User: An isoleucine on a strand of the transcriptional activator HlyU sits amid several loops of this antibody Fv. How should I read its variants?

Target: MSLFSSIKSIFSSAPSSPKEPEILPSEEYQGFTITPAPIQEDGGYRVNGLITKGDRQHDFIRADMLPSSDSCGVEMVRKAKQMIDQQGDGIF

Starting binder: VH: EVQLVESGGGLVQPGGSLRLSCAASGFTDDDDDTHWVRQAPGKGLEWVARINPDYGVTRYADSVKGRFTISADTSKNTAYLQMNSLRAEDTAVYYCARDDDGEYGSSNGFEYWGQGTLVTVSS VL: DIQMTQSPSSLSASVGDRVTITCRASQDLSLLSRNLLAWYQQKPGKAPKLLIYWASSLQSGVPSRFSGSGSGTDFTLTISSLQPEDFATYYCQQYLSSLFTFGQGTKVEIK

Modelled complex:
Amino acid sequence: MSLFSSIKSIFSSAPSSPKEPEILPSEEYQGFTITPAPIQEDGGYRVNGLITKGDRQHDFIRADMLPSSDSCGVEMVRKAKQMIDQQGDGIF
Amino acid sequence: EVQLVESGGGLVQPGGSLRLSCAASGFTDDDDDTHWVRQAPGKGLEWVARINPDYGVTRYADSVKGRFTISADTSKNTAYLQMNSLRAEDTAVYYCARDDDGEYGSSNGFEYWGQGTLVTVSS
Amino acid sequence: DIQMTQSPSSLSASVGDRVTITCRASQDLSLLSRNLLAWYQQKPGKAPKLLIYWASSLQSGVPSRFSGSGSGTDFTLTISSLQPEDFATYYCQQYLSSLFTFGQGTKVEIK
């Protein structure tokens, strides 16, 4: 099962469109893989994504609303790196 | 020492206007959304509006859409709720609130609330 | 809009009782492995206080007699042994949608 299929499967339990995530390019950071997955709503995009390391996964879910999927991606990566800096493997 | 302080409440006639302020201090991450939640006397909590202070993205409850405007001044760490065309049913204590960002983690619901400011809309 | 319905609207109980309050959402509140549901306590004249987030996670500083359970659309707040300071109104709240909504509240009164 690919990472994309796993992400899409997780989000597919959510209610109707436009809650389908837009998977953005992953970024590697200190052995972690950060994958932004913003969800469009009326009026903006939700800041969401996954942080993975091997088989371990952290669901990164924010209530924030930003104006574009790209701005969500930038903010998700920034906050995830800060969390990894502070907590390391403790995020799992 | 994290603090939210509302101000600007008072008595106003129907059709009138008021501007509420929510001043924030002590937050580690100052880019969190600020929300307004109101409570009419003897009634439950009603979410009203939200703003992202850096990007200006806003959302409103249907009950206030078109009449209320939320805004933010990041240089003052302050959000505002401009309330126009006020009605008797807008009478409430207005709270501002923020989630516990945990500095950099996932959102946890509203950990931080102000003390509330009373708005009374009456002839 | 996601509608939140609490039951009961009020209840009377004695110190030491086990109290349960239910909350039903008009749609599934899950996203990834999380249920985006919070519980608040409010005493007269005071701002609400966060008790539970992600449906079952206890907020720091909240006594362990409070617990949350449930998933999807049905959620429960439990107070295992009611204390005098727990007489208050309790609200559930969804934060799955960017348009947040609260339940109508459950008032817990001394018997």

Advisor: Every structure, and every gain, loss or tie in binding, is computed rather than measured. H: and L: mark the heavy and light chains, numbered sequentially; target residues, like that isoleucine, I61, have no prefix. The parent is the best design so far.

User: Do S to F at H:106, L to N at L:32 and S to R at L:97 improve or worsen binding?

Advisor: H:S106 (CDR-H3) hydrogen-bonds to I61's backbone, L:L32 (CDR-L1) contacts F11, L50, D59 and I61, and L:S97 (CDR-L3) grazes E41 and R46. The mutations worsen predicted binding. Phenylalanine meets H58, asparagine N48, and arginine P18 and E41, probably too little to repay lost bonds to D59, I61 and R62.

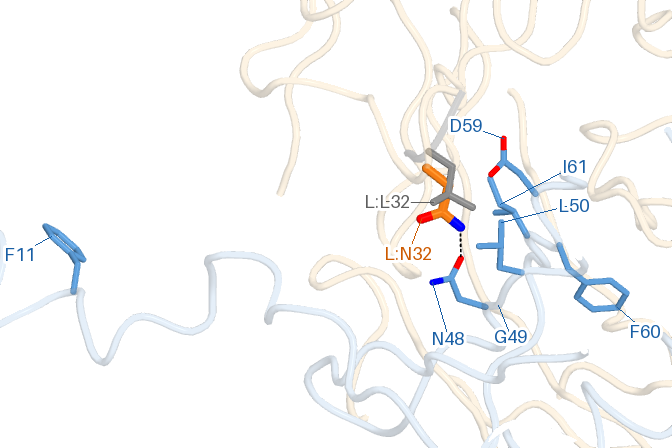
L to N at L:32 near N48 and I61, with the old side chain gray, the new orange and the target blue. Dashes in these pictures mark polar contacts in a single prediction; the text goes by what most predictions agree on, which may be fewer bonds.

User: Say what S to Y at H:106 and L to Y at L:32 do to the interaction.

Advisor: Both original residues touch I61. The modelled interaction loosens. L:Y32 gains N48 and G49, but H:Y106 rests on H58 and H:G105 again loses R62, suggesting that rings fit poorly at H:106.

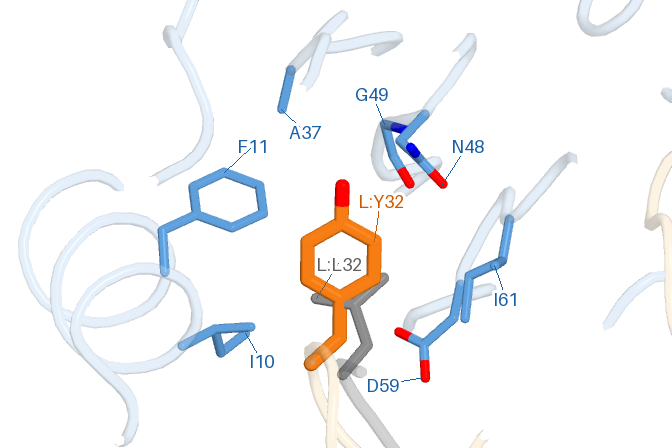
L to Y at L:32, near N48, G49 and I61.

User: What happens with Y to F at H:55, G to S at H:105 and S to I at H:107?

Advisor: H:Y55 (CDR-H2) contacts L66, P67 and S71, H:G105 bonds to R62, and H:S107 to the I61 and A63 backbone. Predicted binding deteriorates. The S71 contact and A63 bond vanish, plausibly because two hydroxyls are gone.

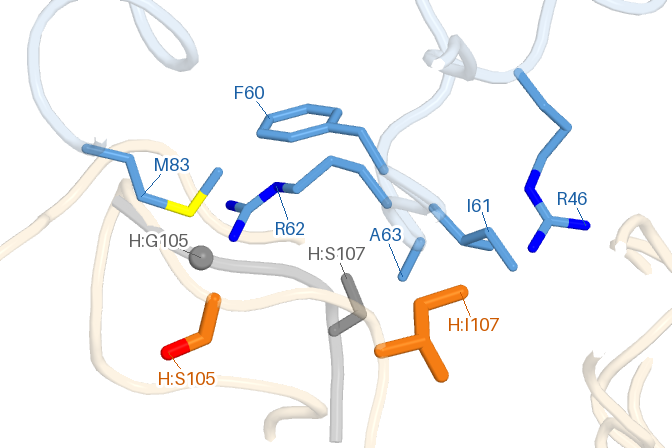
S to I at H:107 and G to S at H:105, near I61, R62 and A63.

User: Does the variant with S to M at H:107 and S to I at L:98 bind less well than the parent?

Advisor: These serines hydrogen-bond to A63 and E41, respectively. Yes, less well, as modelled. Both replacements pack against the target, which apparently cannot replace the hydroxyl bonds.

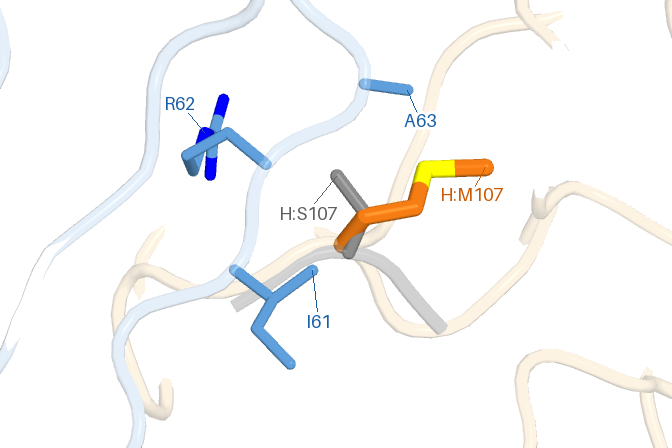
S to M at H:107, near I61, R62 and A63.

User: Can you tell me whether D to R at H:31 with Y to W at L:95 improves or worsens binding?

Advisor: H:D31 (CDR-H1) pairs with R78 and K79 but lies near acidic E75; L:Y95 brushes R46. The pair improves predicted binding and is carried forward. Arginine forms a salt bridge with E75, while tryptophan covers I61 and A63 and bonds to R46 through its backbone. Either could be responsible.

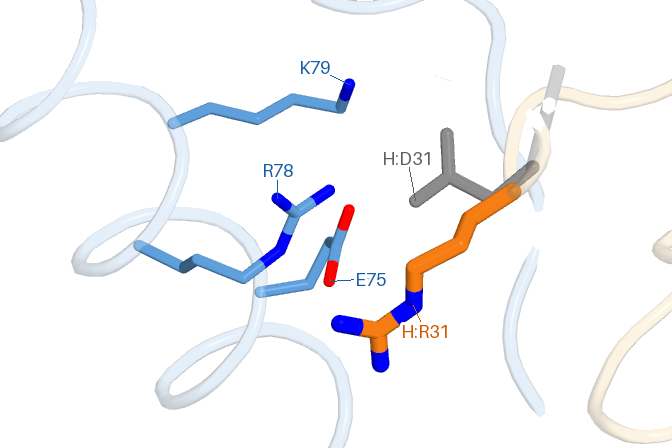
D to R at H:31, near E75, R78 and K79.

User: Say what R to K at H:31, V to N at H:57 and L to Y at L:31 do.

Advisor: H:R31 pairs with E75, H:V57 lies against M65 through P67, and L:L31 against I39 and I61. The computed interaction loosens. Tyrosine adds F11 and A14, but lysine misses E75, and asparagine may be too polar for its patch despite bonding to M65.

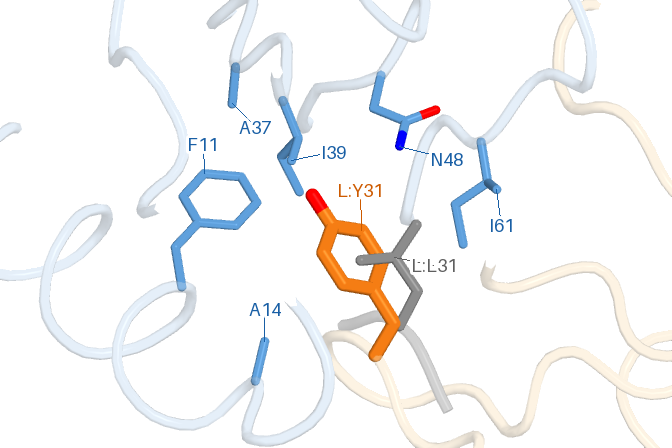
L to Y at L:31, near F11, I39 and I61.

User: What happens with Y to N at H:104, S to D at H:107 and F to Y at L:100?

Advisor: H:Y104 contacts H58, Q87 and I91; the others touch A63. Binding is expected to deteriorate. Asparagine trades packing for a backbone bond to H58. Aspartate pairs with R62, but nearby D64 may repel it.

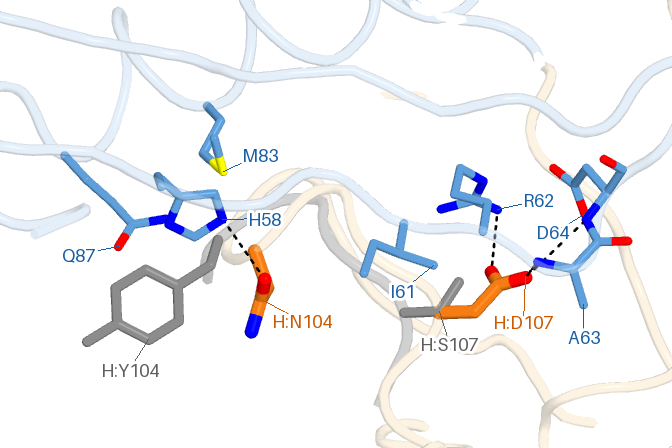
Y to N at H:104 and S to D at H:107, near H58, R62 and D64.

User: With D to S at H:99, G to D at H:105 and S to R at L:97, does it bind less well?

Advisor: H:D99 neighbors D64, H:G105 bonds to R62, and L:S97 skims E41 and R46. Yes, predicted binding is weaker. H:D105 engages H58 and F60 instead of R62, perhaps reshaping the loop.

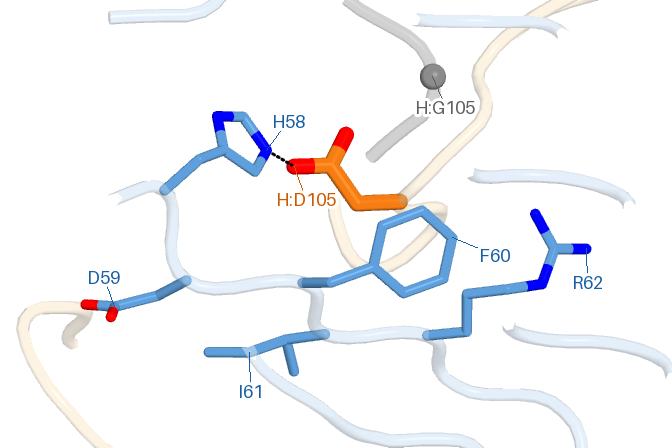
G to D at H:105, near H58, F60 and R62, with the old binder overlaid on the new pose.

User: Do R to K at H:31, R to A at H:59 and S to R at H:106 improve or worsen binding?

Advisor: The originals bond to E75, D42 and I61, respectively. Predicted binding worsens greatly. All three bonds disappear and neither H:A59 nor H:R106 finds a lasting partner, so the losses probably add up.

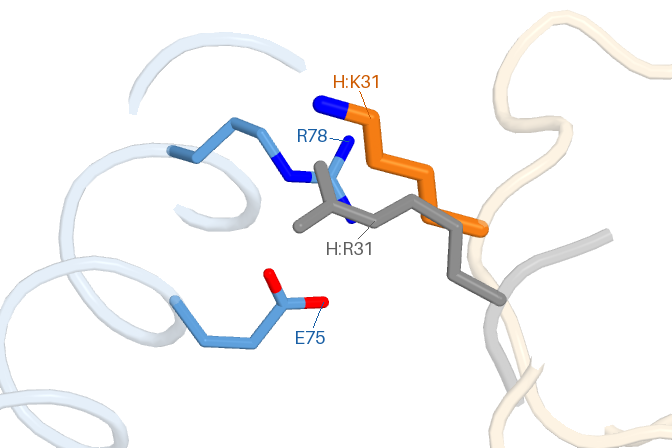
R to K at H:31, near E75 and R78.

User: Say what E to P at H:103, Y to G at H:104 and R to K at L:34 do.

Advisor: H:E103 bonds to Q87, H:Y104 contacts H58, Q87 and I91, and L:R34 touches I61. The modelled interaction tightens, making this the parent. Glycine's backbone bonds to H58 and Q87, lysine to D59, and H:S106 gains H58. Proline and glycine may help seat CDR-H3.

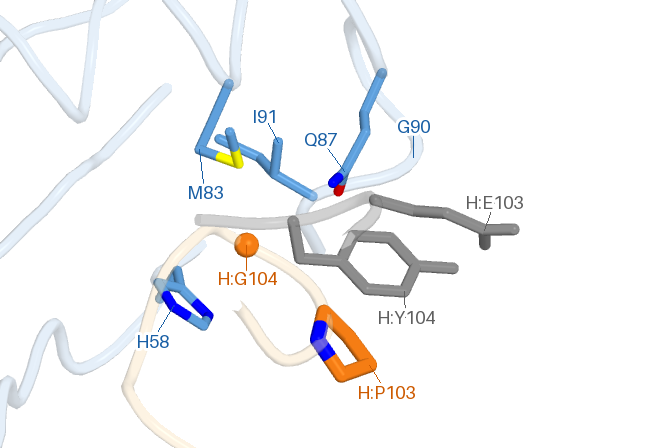
Y to G at H:104 and E to P at H:103, near H58 and Q87.

User: What happens with D to G at H:33, P to I at H:103 and S to V at H:107?

Advisor: H:D33 neighbors D64, H:P103 grazes H58 and Q87, and H:S107 holds I61 through A63. Predicted binding deteriorates sharply. The pose shifts and valine merely brushes R62, suggesting that a branched side chain fits badly.

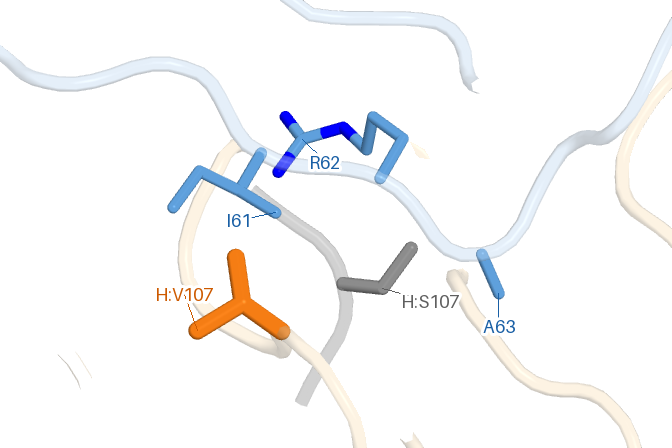
S to V at H:107, near I61, R62 and A63.

User: With D to E at H:32, S to T at H:107 and L to Y at L:32, does it bind less well?

Advisor: H:D32 pairs with R62, H:S107 bonds to I61 and A63, and L:L32 contacts F11, D59 and I61. Yes, far less well in the prediction. The binder shifts, glutamate pairs with K79, and threonine loses contact, so a hydroxyl alone seems insufficient.

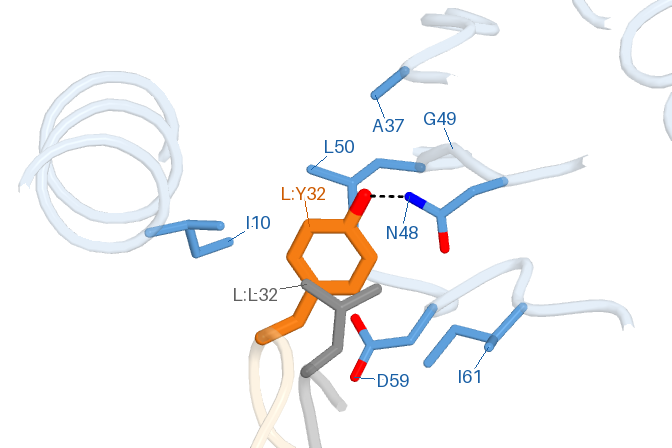
L to Y at L:32, near I10, N48 and L50.

User: Does D to H at H:32 with L to Y at L:32 improve or worsen binding?

Advisor: The aspartate sits by R62 and D64, the leucine by F11, D59 and I61. Neither; the prediction looks neutral, so the parent stays. Histidine bonds to R62, D64 and K79, and tyrosine to N48, perhaps offset by packing lost elsewhere.

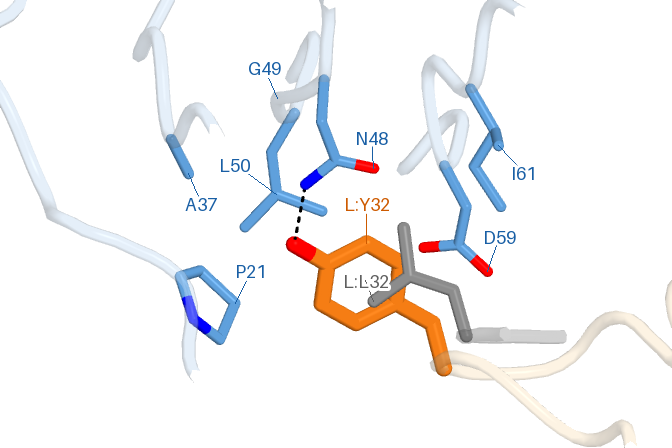
L to Y at L:32, near N48, D59 and I61.

User: Say what Y to F at H:55, D to E at H:99 and G to D at H:105 do.

Advisor: H:Y55 contacts L66, P67 and S71, H:D99 neighbors D64, and H:G105 bonds to R62. The computed interaction loosens greatly. In a shifted pose, glutamate gains R62 while H:D32 and H:D105 lose it. Replacing the glycine may again distort the loop.

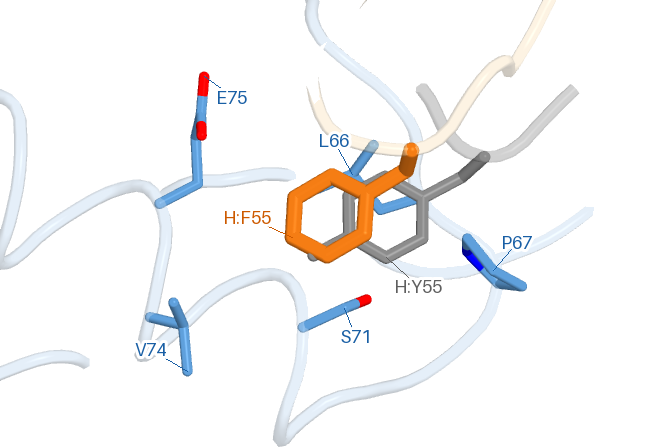
Y to F at H:55, near L66, S71 and E75.

User: What happens with R to S at H:31, N to I at H:108 and L to Y at L:32?

Advisor: H:R31 now leans on like-charged R78, H:N108 has no stable contact, and L:L32 touches F11, D59 and I61. Predicted binding improves, and all three are kept. Serine may relieve repulsion, and tyrosine bonds to N48, though it also appears in poorer variants. Contacts explain no role for H:I108.

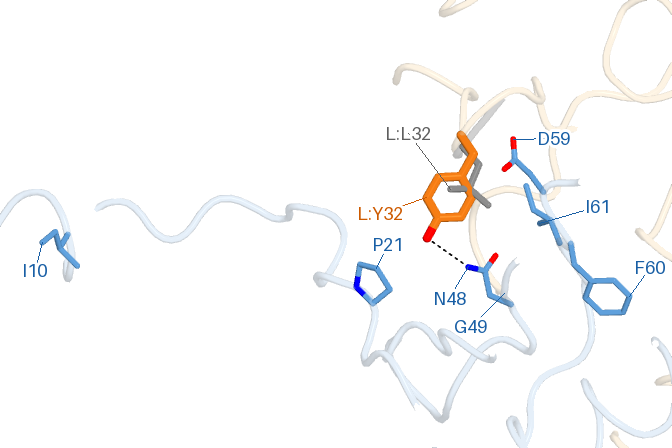
L to Y at L:32, beside N48, D59 and I61.

User: With R to S at H:59, G to W at H:102 and G to A at H:104, does it bind less well?

Advisor: H:R59 bonds to D42, H:G102 skims Q87, and H:G104 bonds to H58 and Q87. Yes, predicted binding is far weaker. Serine disengages, tryptophan only grazes Q86, and alanine moves to K79 and Q82. The lost bonds are a likely cause.

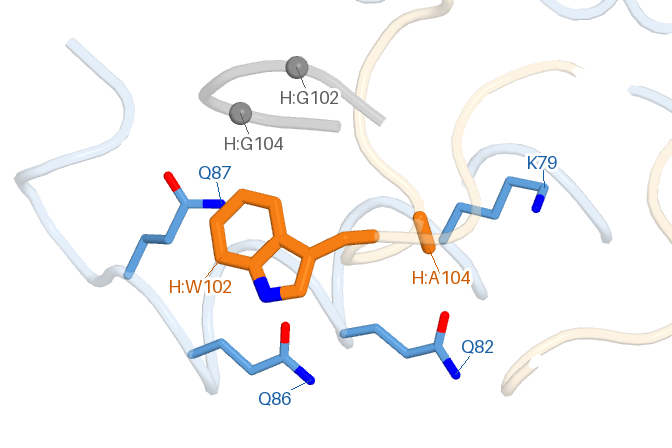
G to A at H:104 and G to W at H:102, near K79, Q82 and Q86, with the old binder overlaid on the new pose.

User: Which design is best overall, and what does this target want?

Advisor: The current parent, predicted to bind far better than the start: VH: EVQLVESGGGLVQPGGSLRLSCAASGFTDDSDDTHWVRQAPGKGLEWVARINPDYGVTRYADSVKGRFTISADTSKNTAYLQMNSLRAEDTAVYYCARDDDGPGGSSIGFEYWGQGTLVTVSS VL: DIQMTQSPSSLSASVGDRVTITCRASQDLSLYSKNLLAWYQQKPGKAPKLLIYWASSLQSGVPSRFSGSGSGTDFTLTISSLQPEDFATYYCQQWLSSLFTFGQGTKVEIK

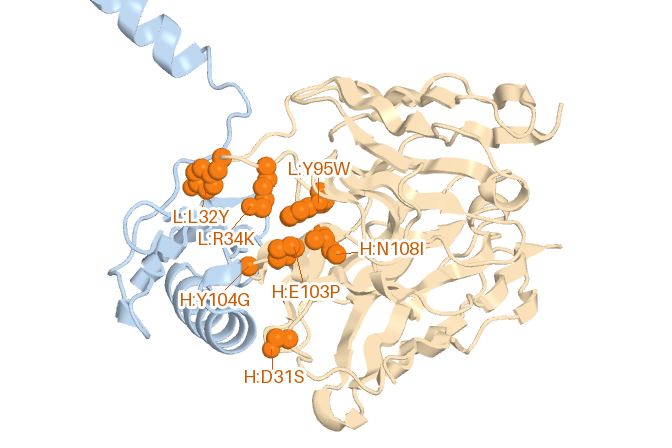
The final complex, target pale blue and binder pale orange, with side chains changed from the start as orange spheres.

The predictions favor small CDR-H3 residues that hydrogen-bond along H58 through A63: glycines at H:104 and H:105, and serines at H:106 and H:107. Around I61 they favor nonpolar packing from L:L31, L:Y32, L:L36 and L:W95, with L:S33 and L:K34 bonding to D59. H:Y55 and H:V57 cover the M65 to P67 patch, H:R59 holds D42, and aspartates at H:29, H:32 and H:101 meet the basic group of R62, R78 and K79.

They disfavor enlarging H:104 through H:107 beyond those small residues, shortening H:R59 and removing the H:Y55 hydroxyl. Because every variant combines mutations, each single-position preference remains an inference.